The target is a calcium-dependent protein kinase from Plasmodium.

Target sequence: MKIKNLLLKKRNNLSTSFCLESETNVLKDHIPIHTLKENHKTKVFYSYNLVDGYKYKIIIKRKKYNLKNAKLIISSLDHPYIIKLIHCCEYASSFISVFEFFSDTNLYSSVIFSAKYDEKRIKNIVYQIIRTVHYLHSNNLAHKQLLPQSFLIKSVNNEMMIKLEDVHKIKTYSSRPNSKIRGQNVYSIGLISNNRKREPNVQE

Starting minibinder: MSSKEEYKKQIKEEMKKVSKSDLSDEDKKELYDILSDALEVIDFVPDDFDEEKNNRFYQVVLDFVKEIVKEVEEKKKQ

Here is the predicted structure of the unmutated complex.
Amino acid sequence: MKIKNLLLKKRNNLSTSFCLESETNVLKDHIPIHTLKENHKTKVFYSYNLVDGYKYKIIIKRKKYNLKNAKLIISSLDHPYIIKLIHCCEYASSFISVFEFFSDTNLYSSVIFSAKYDEKRIKNIVYQIIRTVHYLHSNNLAHKQLLPQSFLIKSVNNEMMIKLEDVHKIKTYSSRPNSKIRGQNVYSIGLISNNRKREPNVQE
Amino acid sequence: MSSKEEYKKQIKEEMKKVSKSDLSDEDKKELYDILSDALEVIDFVPDDFDEEKNNRFYQVVLDFVKEIVKEVEEKKKQ
Repeated sequence: MKIKNLLLKKRNNLSTSFCLESETNVLKDHIPIHTLKENHKTKVFYSYNLVDGYKYKIIIKRKKYNLKNAKLIISSLDHPYIIKLIHCCEYASSFISVFEFFSDTNLYSSVIFSAKYDEKRIKNIVYQIIRTVHYLHSNNLAHKQLLPQSFLIKSVNNEMMIKLEDVHKIKTYSSRPNSKIRGQNVYSIGLISNNRKREPNVQE
Repeated sequence: MSSKEEYKKQIKEEMKKVSKSDLSDEDKKELYDILSDALEVIDFVPDDFDEEKNNRFYQVVLDFVKEIVKEVEEKKKQ
């Protein structure tokens, strides 16, 4: 009884100044662990789910500052190097997203800029960044401010793996022509990406 | 010309090799798209970081571009 009541009380602490308590029902089984950021626009925190015992990253955004297509864009993302969306709900005052937990470390604070960084690690990370960018562009998406802090990083079986976390800044492609470099040459054919030029590192 | 702009220039020269190759128009377009995305990744690193570390990042991007161009040219020669 005491543990159940404590857990229910912690669940009620999921709300923010801009989010109605009834709007947190999508998080009913989540227990907040650690708040990463909270301001008048956004709350970001880690949670445990009582049903499966896994850790998650929860983002609550004030709807006033959210794009009309945000749910559609974020829900459409499916790539090994992009943080996986588990569930999201759009309410009257807020947009709530539940993401997988990947790591608590980003590229800015980690590897790519260390003096002791070896060249194989840089190469592996650069390949993952390029593949992520190519995926977005191939789907007529672009990230407005892609920075080292946008990627989480962790070591898996002695290899560095990254995931794009900052998905709320992904927008549809501008209709404005890019430079010749972006593949808008004299040929006005449809842009269809395939994977034959990519290393299948992620699947292994 | 800055170090960053020099690396961008070299990447663009590799992209020209694709344009002048015997590859099909479809293969040229697919290569051009991924090389163009690699070119954009050069700007991923903030300019106010250590120039030596930034050059290491740029060199790796350039090496990726060169490996992609070499690999495709080798397959088409067969």

All the structures and binding effects described here come from prediction, and none has been measured.

The first variant is E40Q+V41K, in the binder's second helix. E40 only grazes target H137, while V41 sits against target I129, I130 and V133. Relative to the running best, here the starting design, the pair is predicted to make a far poorer binder. No reliable bound arrangement emerges. The likely trouble is a lysine charge pushed into a hydrophobic patch, though E40Q may contribute.

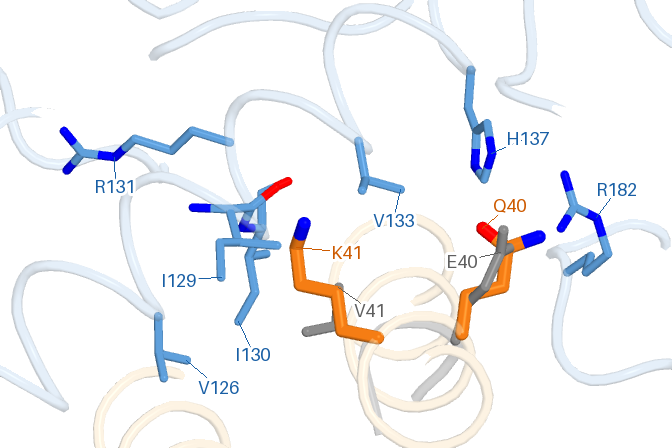
V41K and E40Q near target I129, I130, V133 and H137, with old side chains in gray, new ones in orange and target residues in blue. Each close-up shows one of several predicted models, with close polar atoms joined by dashes; the text goes by what most predictions agree on, which may be fewer bonds.

In L31W+D37T+E71Y, only D37 starts with steady contacts: from helix 2 it lies against target V133, H134 and H137 and hydrogen bonds to both histidines. Of the two designs, the better predicted binder is the running best, by a wide margin. The variant cannot be placed with confidence. Threonine probably cannot reproduce the carboxylate's hydrogen bonds, but the two new aromatics could also matter.

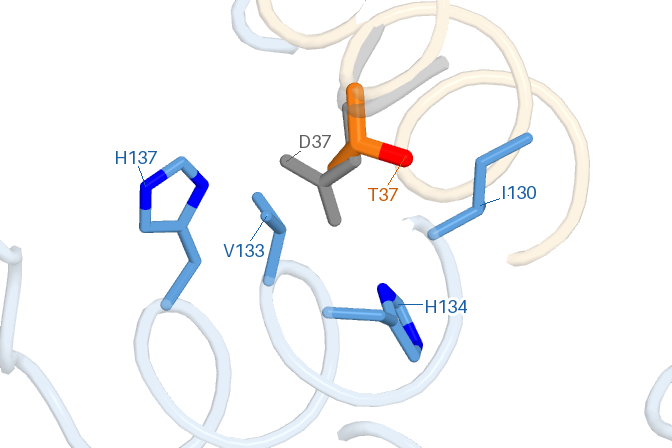
D37T beside target V133, H134 and H137.

S36V+F49Y+R56V changes F49, a binder loop residue resting on target Y108 and F113. S36 in helix 2 has no steady partner, and R56 in helix 3 only brushes the target around Y117 and E119. Bearing these substitutions, the binder is expected to bind less strongly. Y49 keeps the same partners and neither valine engages the target. The binder shifts, gaining a hydrogen bond from E40 to target H137 but losing packing by I34 and D37 at the target histidines, which may explain the decline.

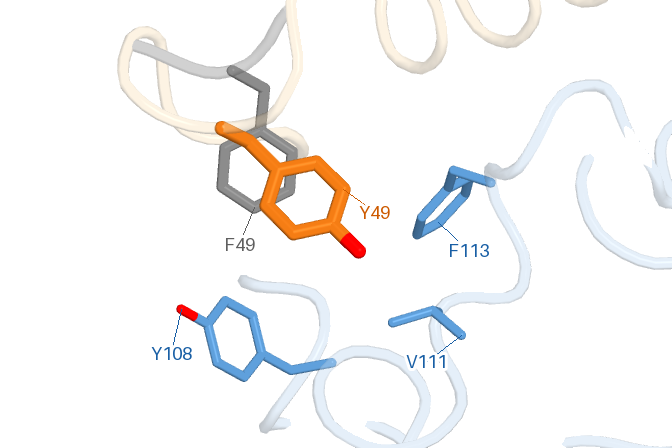
F49Y with target Y108, V111 and F113.

D33N+F49R+V61M replaces the same loop phenylalanine, along with D33, which skims target H134 and R182, and V61, which skims target V126. With these included, the binder is predicted to fall far short of the running best. There is no trustworthy complex to inspect, but exchanging an aromatic contact for a charged side chain is a plausible cost.

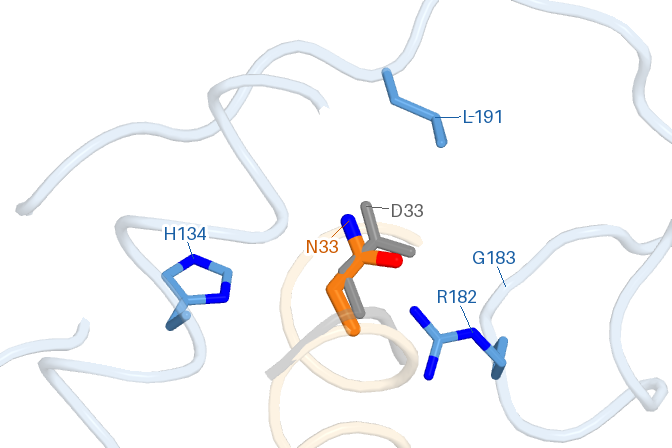
D33N near target H134 and R182.

E40R+F49W+F57H alters E40 at the edge of target H137, F49 on target Y108 and F113, and F57, which reaches from helix 3 to target V126. The computed comparison with the running best comes out far worse, with no dependable binding mode. A charge reversal, a bulkier loop ring and a more polar ring at 57 are all suspects.

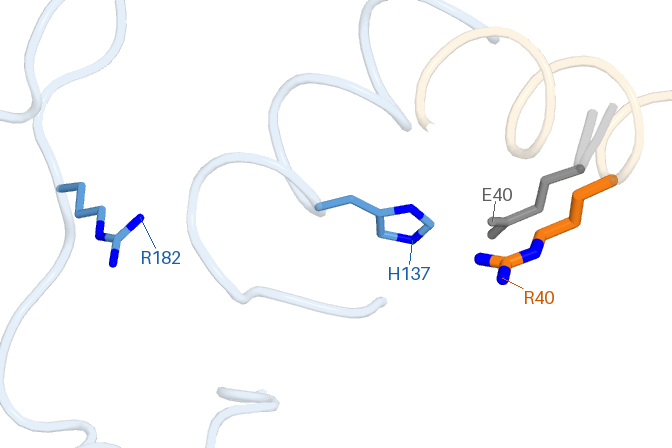
E40R near target H137 and R182.

K12Y+E30F+S36I changes three residues in binder helices 1 and 2, none in steady contact with the target. Relative to the running best, it makes a much poorer binder in the prediction. No convincing complex forms, and the contacts do not explain why.

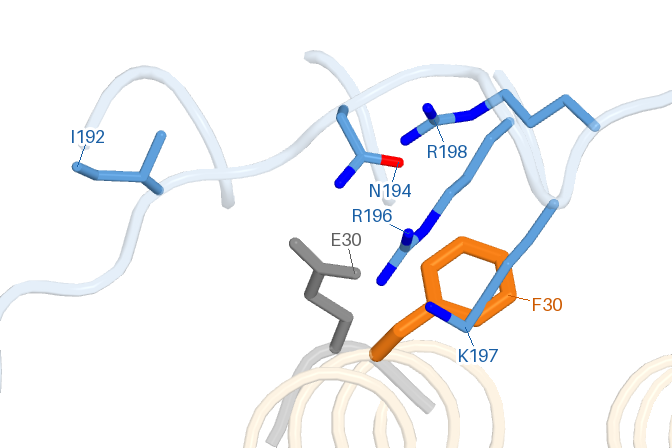
E30F with target I192, N194, R196, K197 and R198.

M15R+V60H pairs a helix 1 position that has no steady target contact with V60, which sits in helix 3 against target I122, K123 and V126. Of the two designs, the better predicted binder is the variant, and it becomes the running best. H60 retains all three neighbors and adds packing and a hydrogen bond to target E119, while R15 stays unengaged. As the binder shifts, E40 hydrogen bonds to target H137, F57 reaches target I129, and D63 no longer sits near the like charge of target E119, although I34 and A38 lose their packing. Histidine seems to suit this partly greasy, partly charged site, but its effect is not separated from that of M15R.

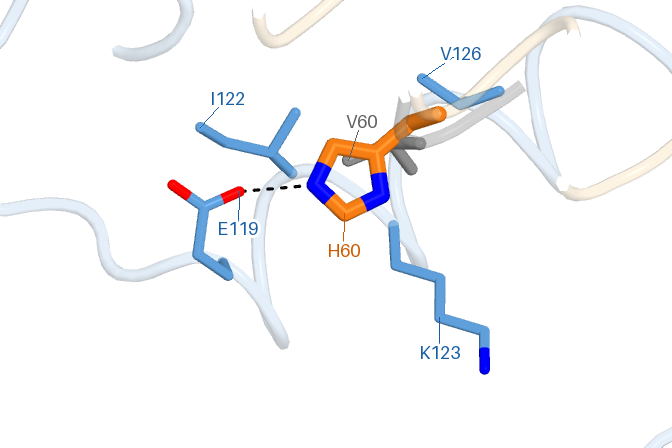
V60H among target E119, I122, K123 and V126.

F57M+H60F+E67D replaces that histidine and two other helix 3 residues. F57 now contacts target I112, V126 and I129, and E67 no longer has a steady partner. Bearing these substitutions, the binder is predicted to bind far less strongly, and its position on the target is uncertain. Phenylalanine cannot supply the hydrogen bond to target E119, and methionine may fill the space at 57 less well than a ring.

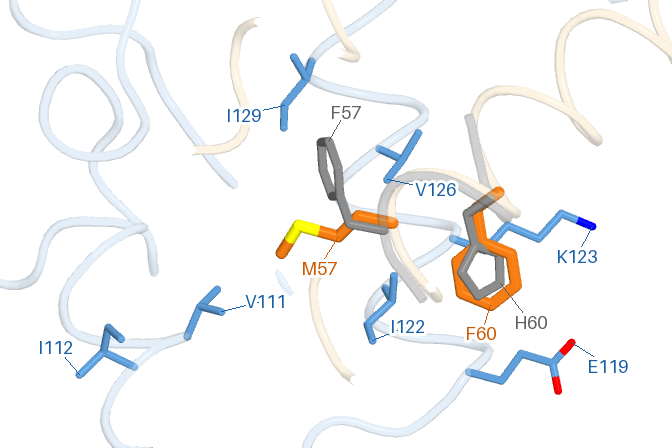
H60F and F57M with target I112, E119, I122, V126 and I129.

In S36N+F44M+K53F, S36 has no steady contact, while F44 at the end of helix 2 nestles among target L107, I112, I129, L146, L147, P148 and F151. K53 in helix 3 leans on target F113 and hydrogen bonds to its backbone. With these included, the binder is expected to outbind the running best, and all three are carried forward. M44 keeps the pocket contacts apart from L107 and I112, F53 settles against target V111, Y117 and I122, and N36 remains free. The binder moves, bringing its loop residues P46 and D48 onto target Y108, the latter with a hydrogen bond, and I34 back onto target H134. Packing of D37 against target H137 and of F49 against target F113 is lost. The new hydrophobic contact at 53 and the reseated loop plausibly account for the gain, though no substitution is isolated.

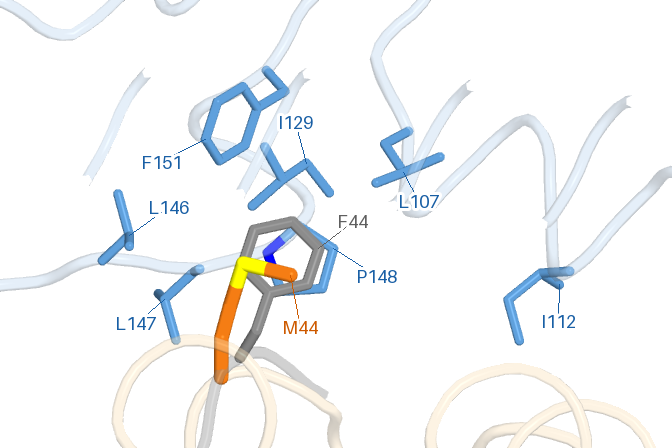
F44M among target L107, I112, I129, L146, L147, P148 and F151.

D37N+E40H+F57L changes both acids that hydrogen bond to the target histidines, D37 to H134 and H137 and E40 to H137. It also changes F57, now lying across target I122, V126 and I129. Against the running best, the modelled result is far worse. N37 keeps only the hydrogen bond to H137, H40 makes glancing contacts, and L57 reaches only V126. Binder I34, V41 and V61 lose contacts too, suggesting that the polar and hydrophobic parts of the interface loosen together.

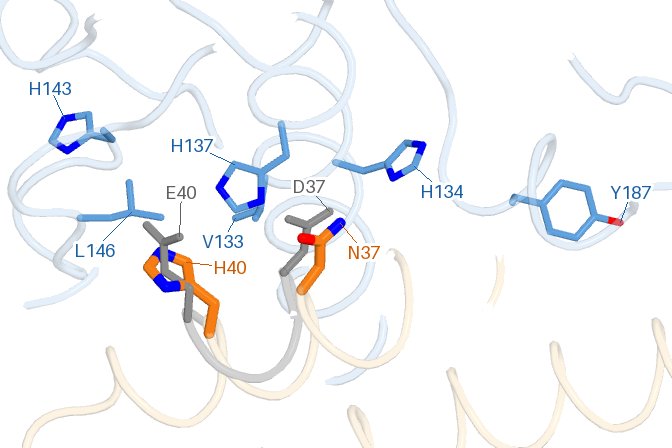
D37N and E40H with target V133, H134, H137 and L146.

I34T+F57E takes the isoleucine resting on target H134 together with that same phenylalanine. Relative to the running best, the pair gives a far poorer predicted binder, with no reliable placement. Burying a carboxylate among target I122, V126 and I129 is probably costly, although I34T may add to the loss.

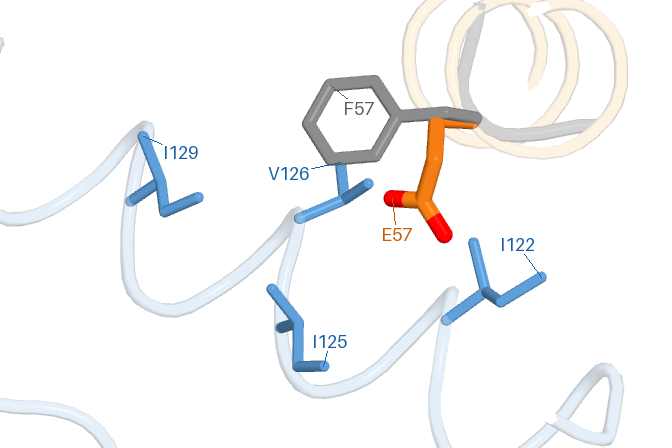
F57E near target I122, I125, V126 and I129.

D33E+I68M involves residues in binder helices 2 and 3 that currently lack steady target contacts. Neither the variant nor the running best is clearly the better predicted binder, so the running best stays. E33 just reaches target H134 and I189, M68 stays clear, and a shift separates M44 from target P148. Conservative changes at these peripheral positions appear to matter little.

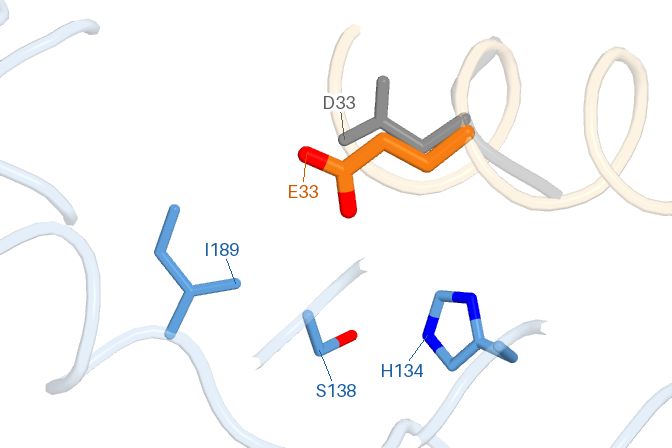
D33E near target H134, S138 and I189.

F57Y+V61A changes two helix 3 neighbors, F57 on target I122, V126 and I129 and V61 on target V126 and I130. Bearing both, the binder is predicted to bind with about the same strength, and they are not kept. Y57 packs only against V126, A61 hardly reaches its partners, and binder R56 loses a hydrogen bond to the backbone of target Y117. The thinner contacts do not explain the tie, though keeping a large six-membered ring at 57 may help.

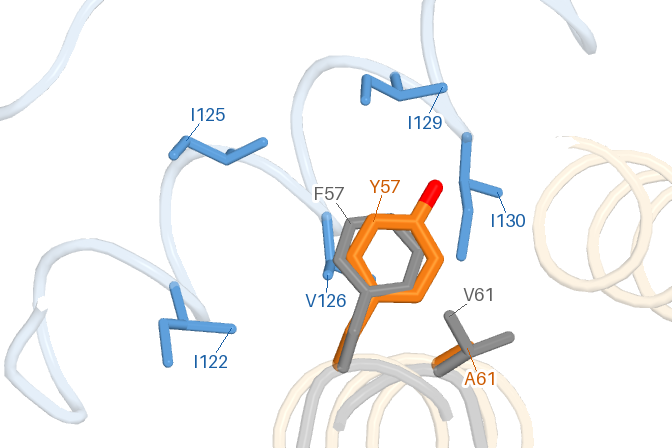
F57Y and V61A with target I122, V126, I129 and I130.

F49Y+F57D+E71S again replaces F57, along with the unengaged E71 and F49, now surrounded by target Y108, V111, I112 and P148. With these included, the binder is expected to underperform the running best badly. It finds no well-defined position. As with glutamate, an acid facing the hydrophobic surface at 57 is the likeliest cause, though the other substitutions are not cleared.

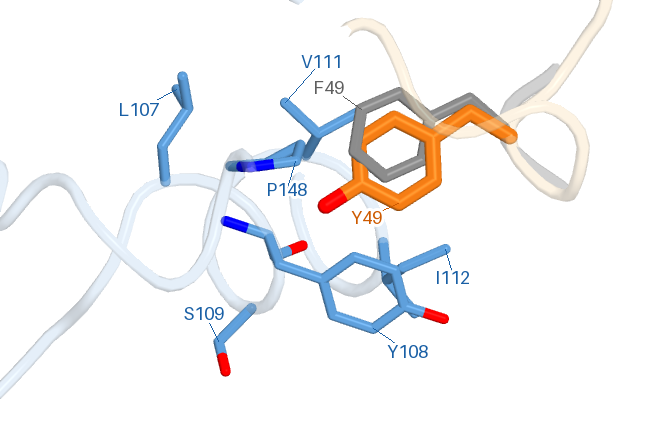
F49Y among target Y108, V111, I112 and P148.

E30D+D33L alters two helix 2 acids, neither with a steady target partner. The computed comparison with the running best is roughly a tie, and the pair is not retained. The binder shifts and L33 lies against target H134 and S138, while D30 stays free. Extra packing at this edge apparently buys little.

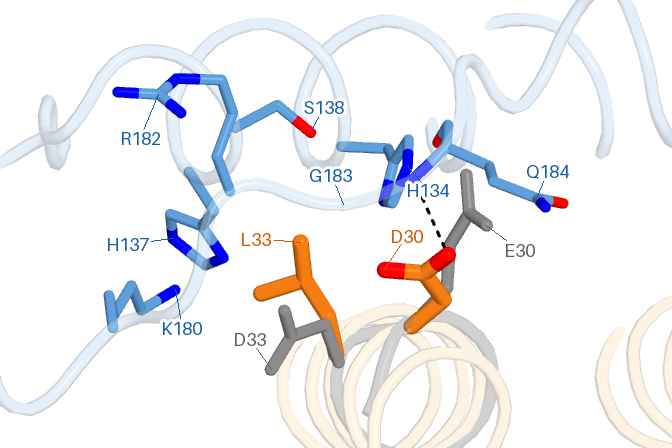
D33L and E30D near target H134, S138 and R182.

In E30Y+I34K+K75A, only I34 starts in steady contact, against target H134. Relative to the running best, these substitutions make a much poorer binder in the model, and no credible complex results. Lysine may be a poor replacement for the compact hydrophobe at 34, but an aromatic at 30 also features in an earlier large loss, so the cause remains open.

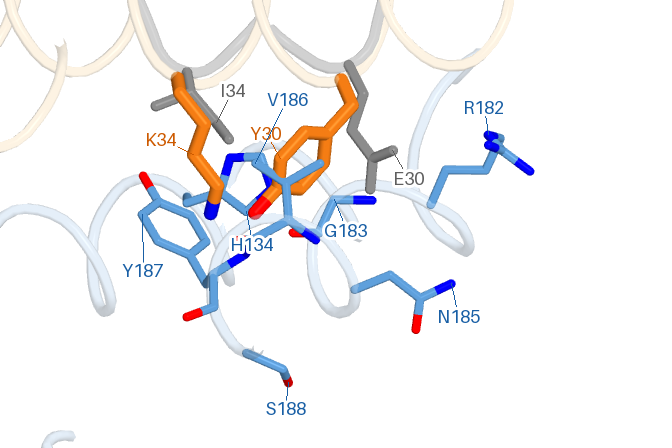
I34K and E30Y near target H134, R182 and Y187.

F49N+R56L+H60N changes the loop phenylalanine on target Y108, V111, I112 and P148, and both binder partners of target E119. R56 forms a salt bridge with that glutamate, touches target I122 and hydrogen bonds to the backbone of target Y117. H60 hydrogen bonds to E119 while lying on target I122, K123 and V126. Of the two designs, the better predicted binder is the running best. N49 only grazes V111 and I112, L56 touches E119 and I122 without polar bonds, and N60 keeps just K123 and V126. Binder P46 and D48 also come off target Y108. The decline probably reflects both a looser loop and the lost bonds to E119.

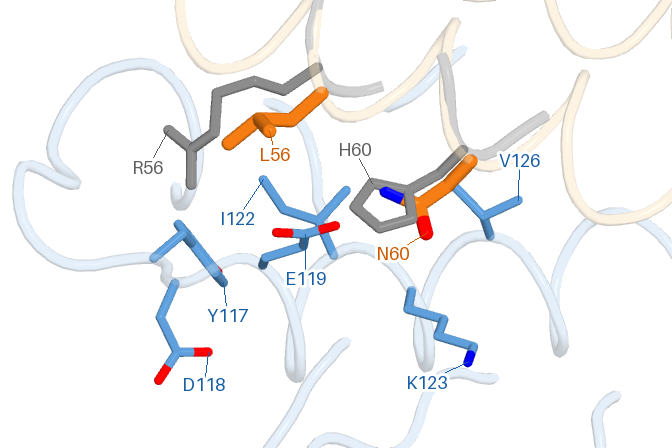
H60N and R56L with target Y117, E119, I122, K123 and V126.

The best design overall carries M15R+S36N+F44M+K53F+V60H. It is predicted to bind far better than the starting design, and its interface is modelled with confidence.

Final sequence: MSSKEEYKKQIKEERKKVSKSDLSDEDKKELYDILNDALEVIDMVPDDFDEEFNNRFYQHVLDFVKEIVKEVEEKKKQ

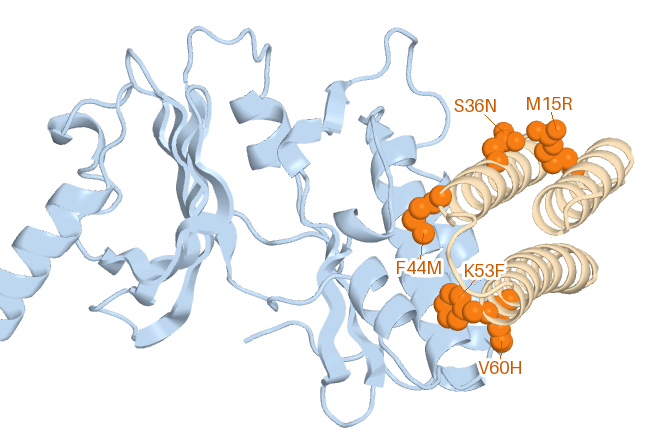
The whole final complex, with the target in pale blue, the binder in pale orange and side chains that differ from the start as orange spheres.

The predictions favor a binder with a hydrophobic center and polar contacts on either side. In the center, binder V41 covers target I129, I130 and V133, M44 occupies the pocket around target L146 and F151, and F53, F57, V61 and F64 run along the target from V111 and I122 to Y127 and I130. Position 57 appears to need phenylalanine or tyrosine, since every variant with another residue there fares far worse. In the loop, the favored arrangement keeps F49, with P46 and D48 beside it on target Y108.

On one side, the predictions favor acids at binder 37 and 40 for the target's H134 and H137, with isoleucine at 34 alongside. On the other, they favor R56 and H60, which combine packing with polar bonds to target E119. They argue against charges at binder 41 or 57, against giving up those flanking bonds, and more tentatively against aromatics at 30, while added contact at 33 brings no clear benefit. Because every variant combines substitutions, these preferences for individual positions remain inferences.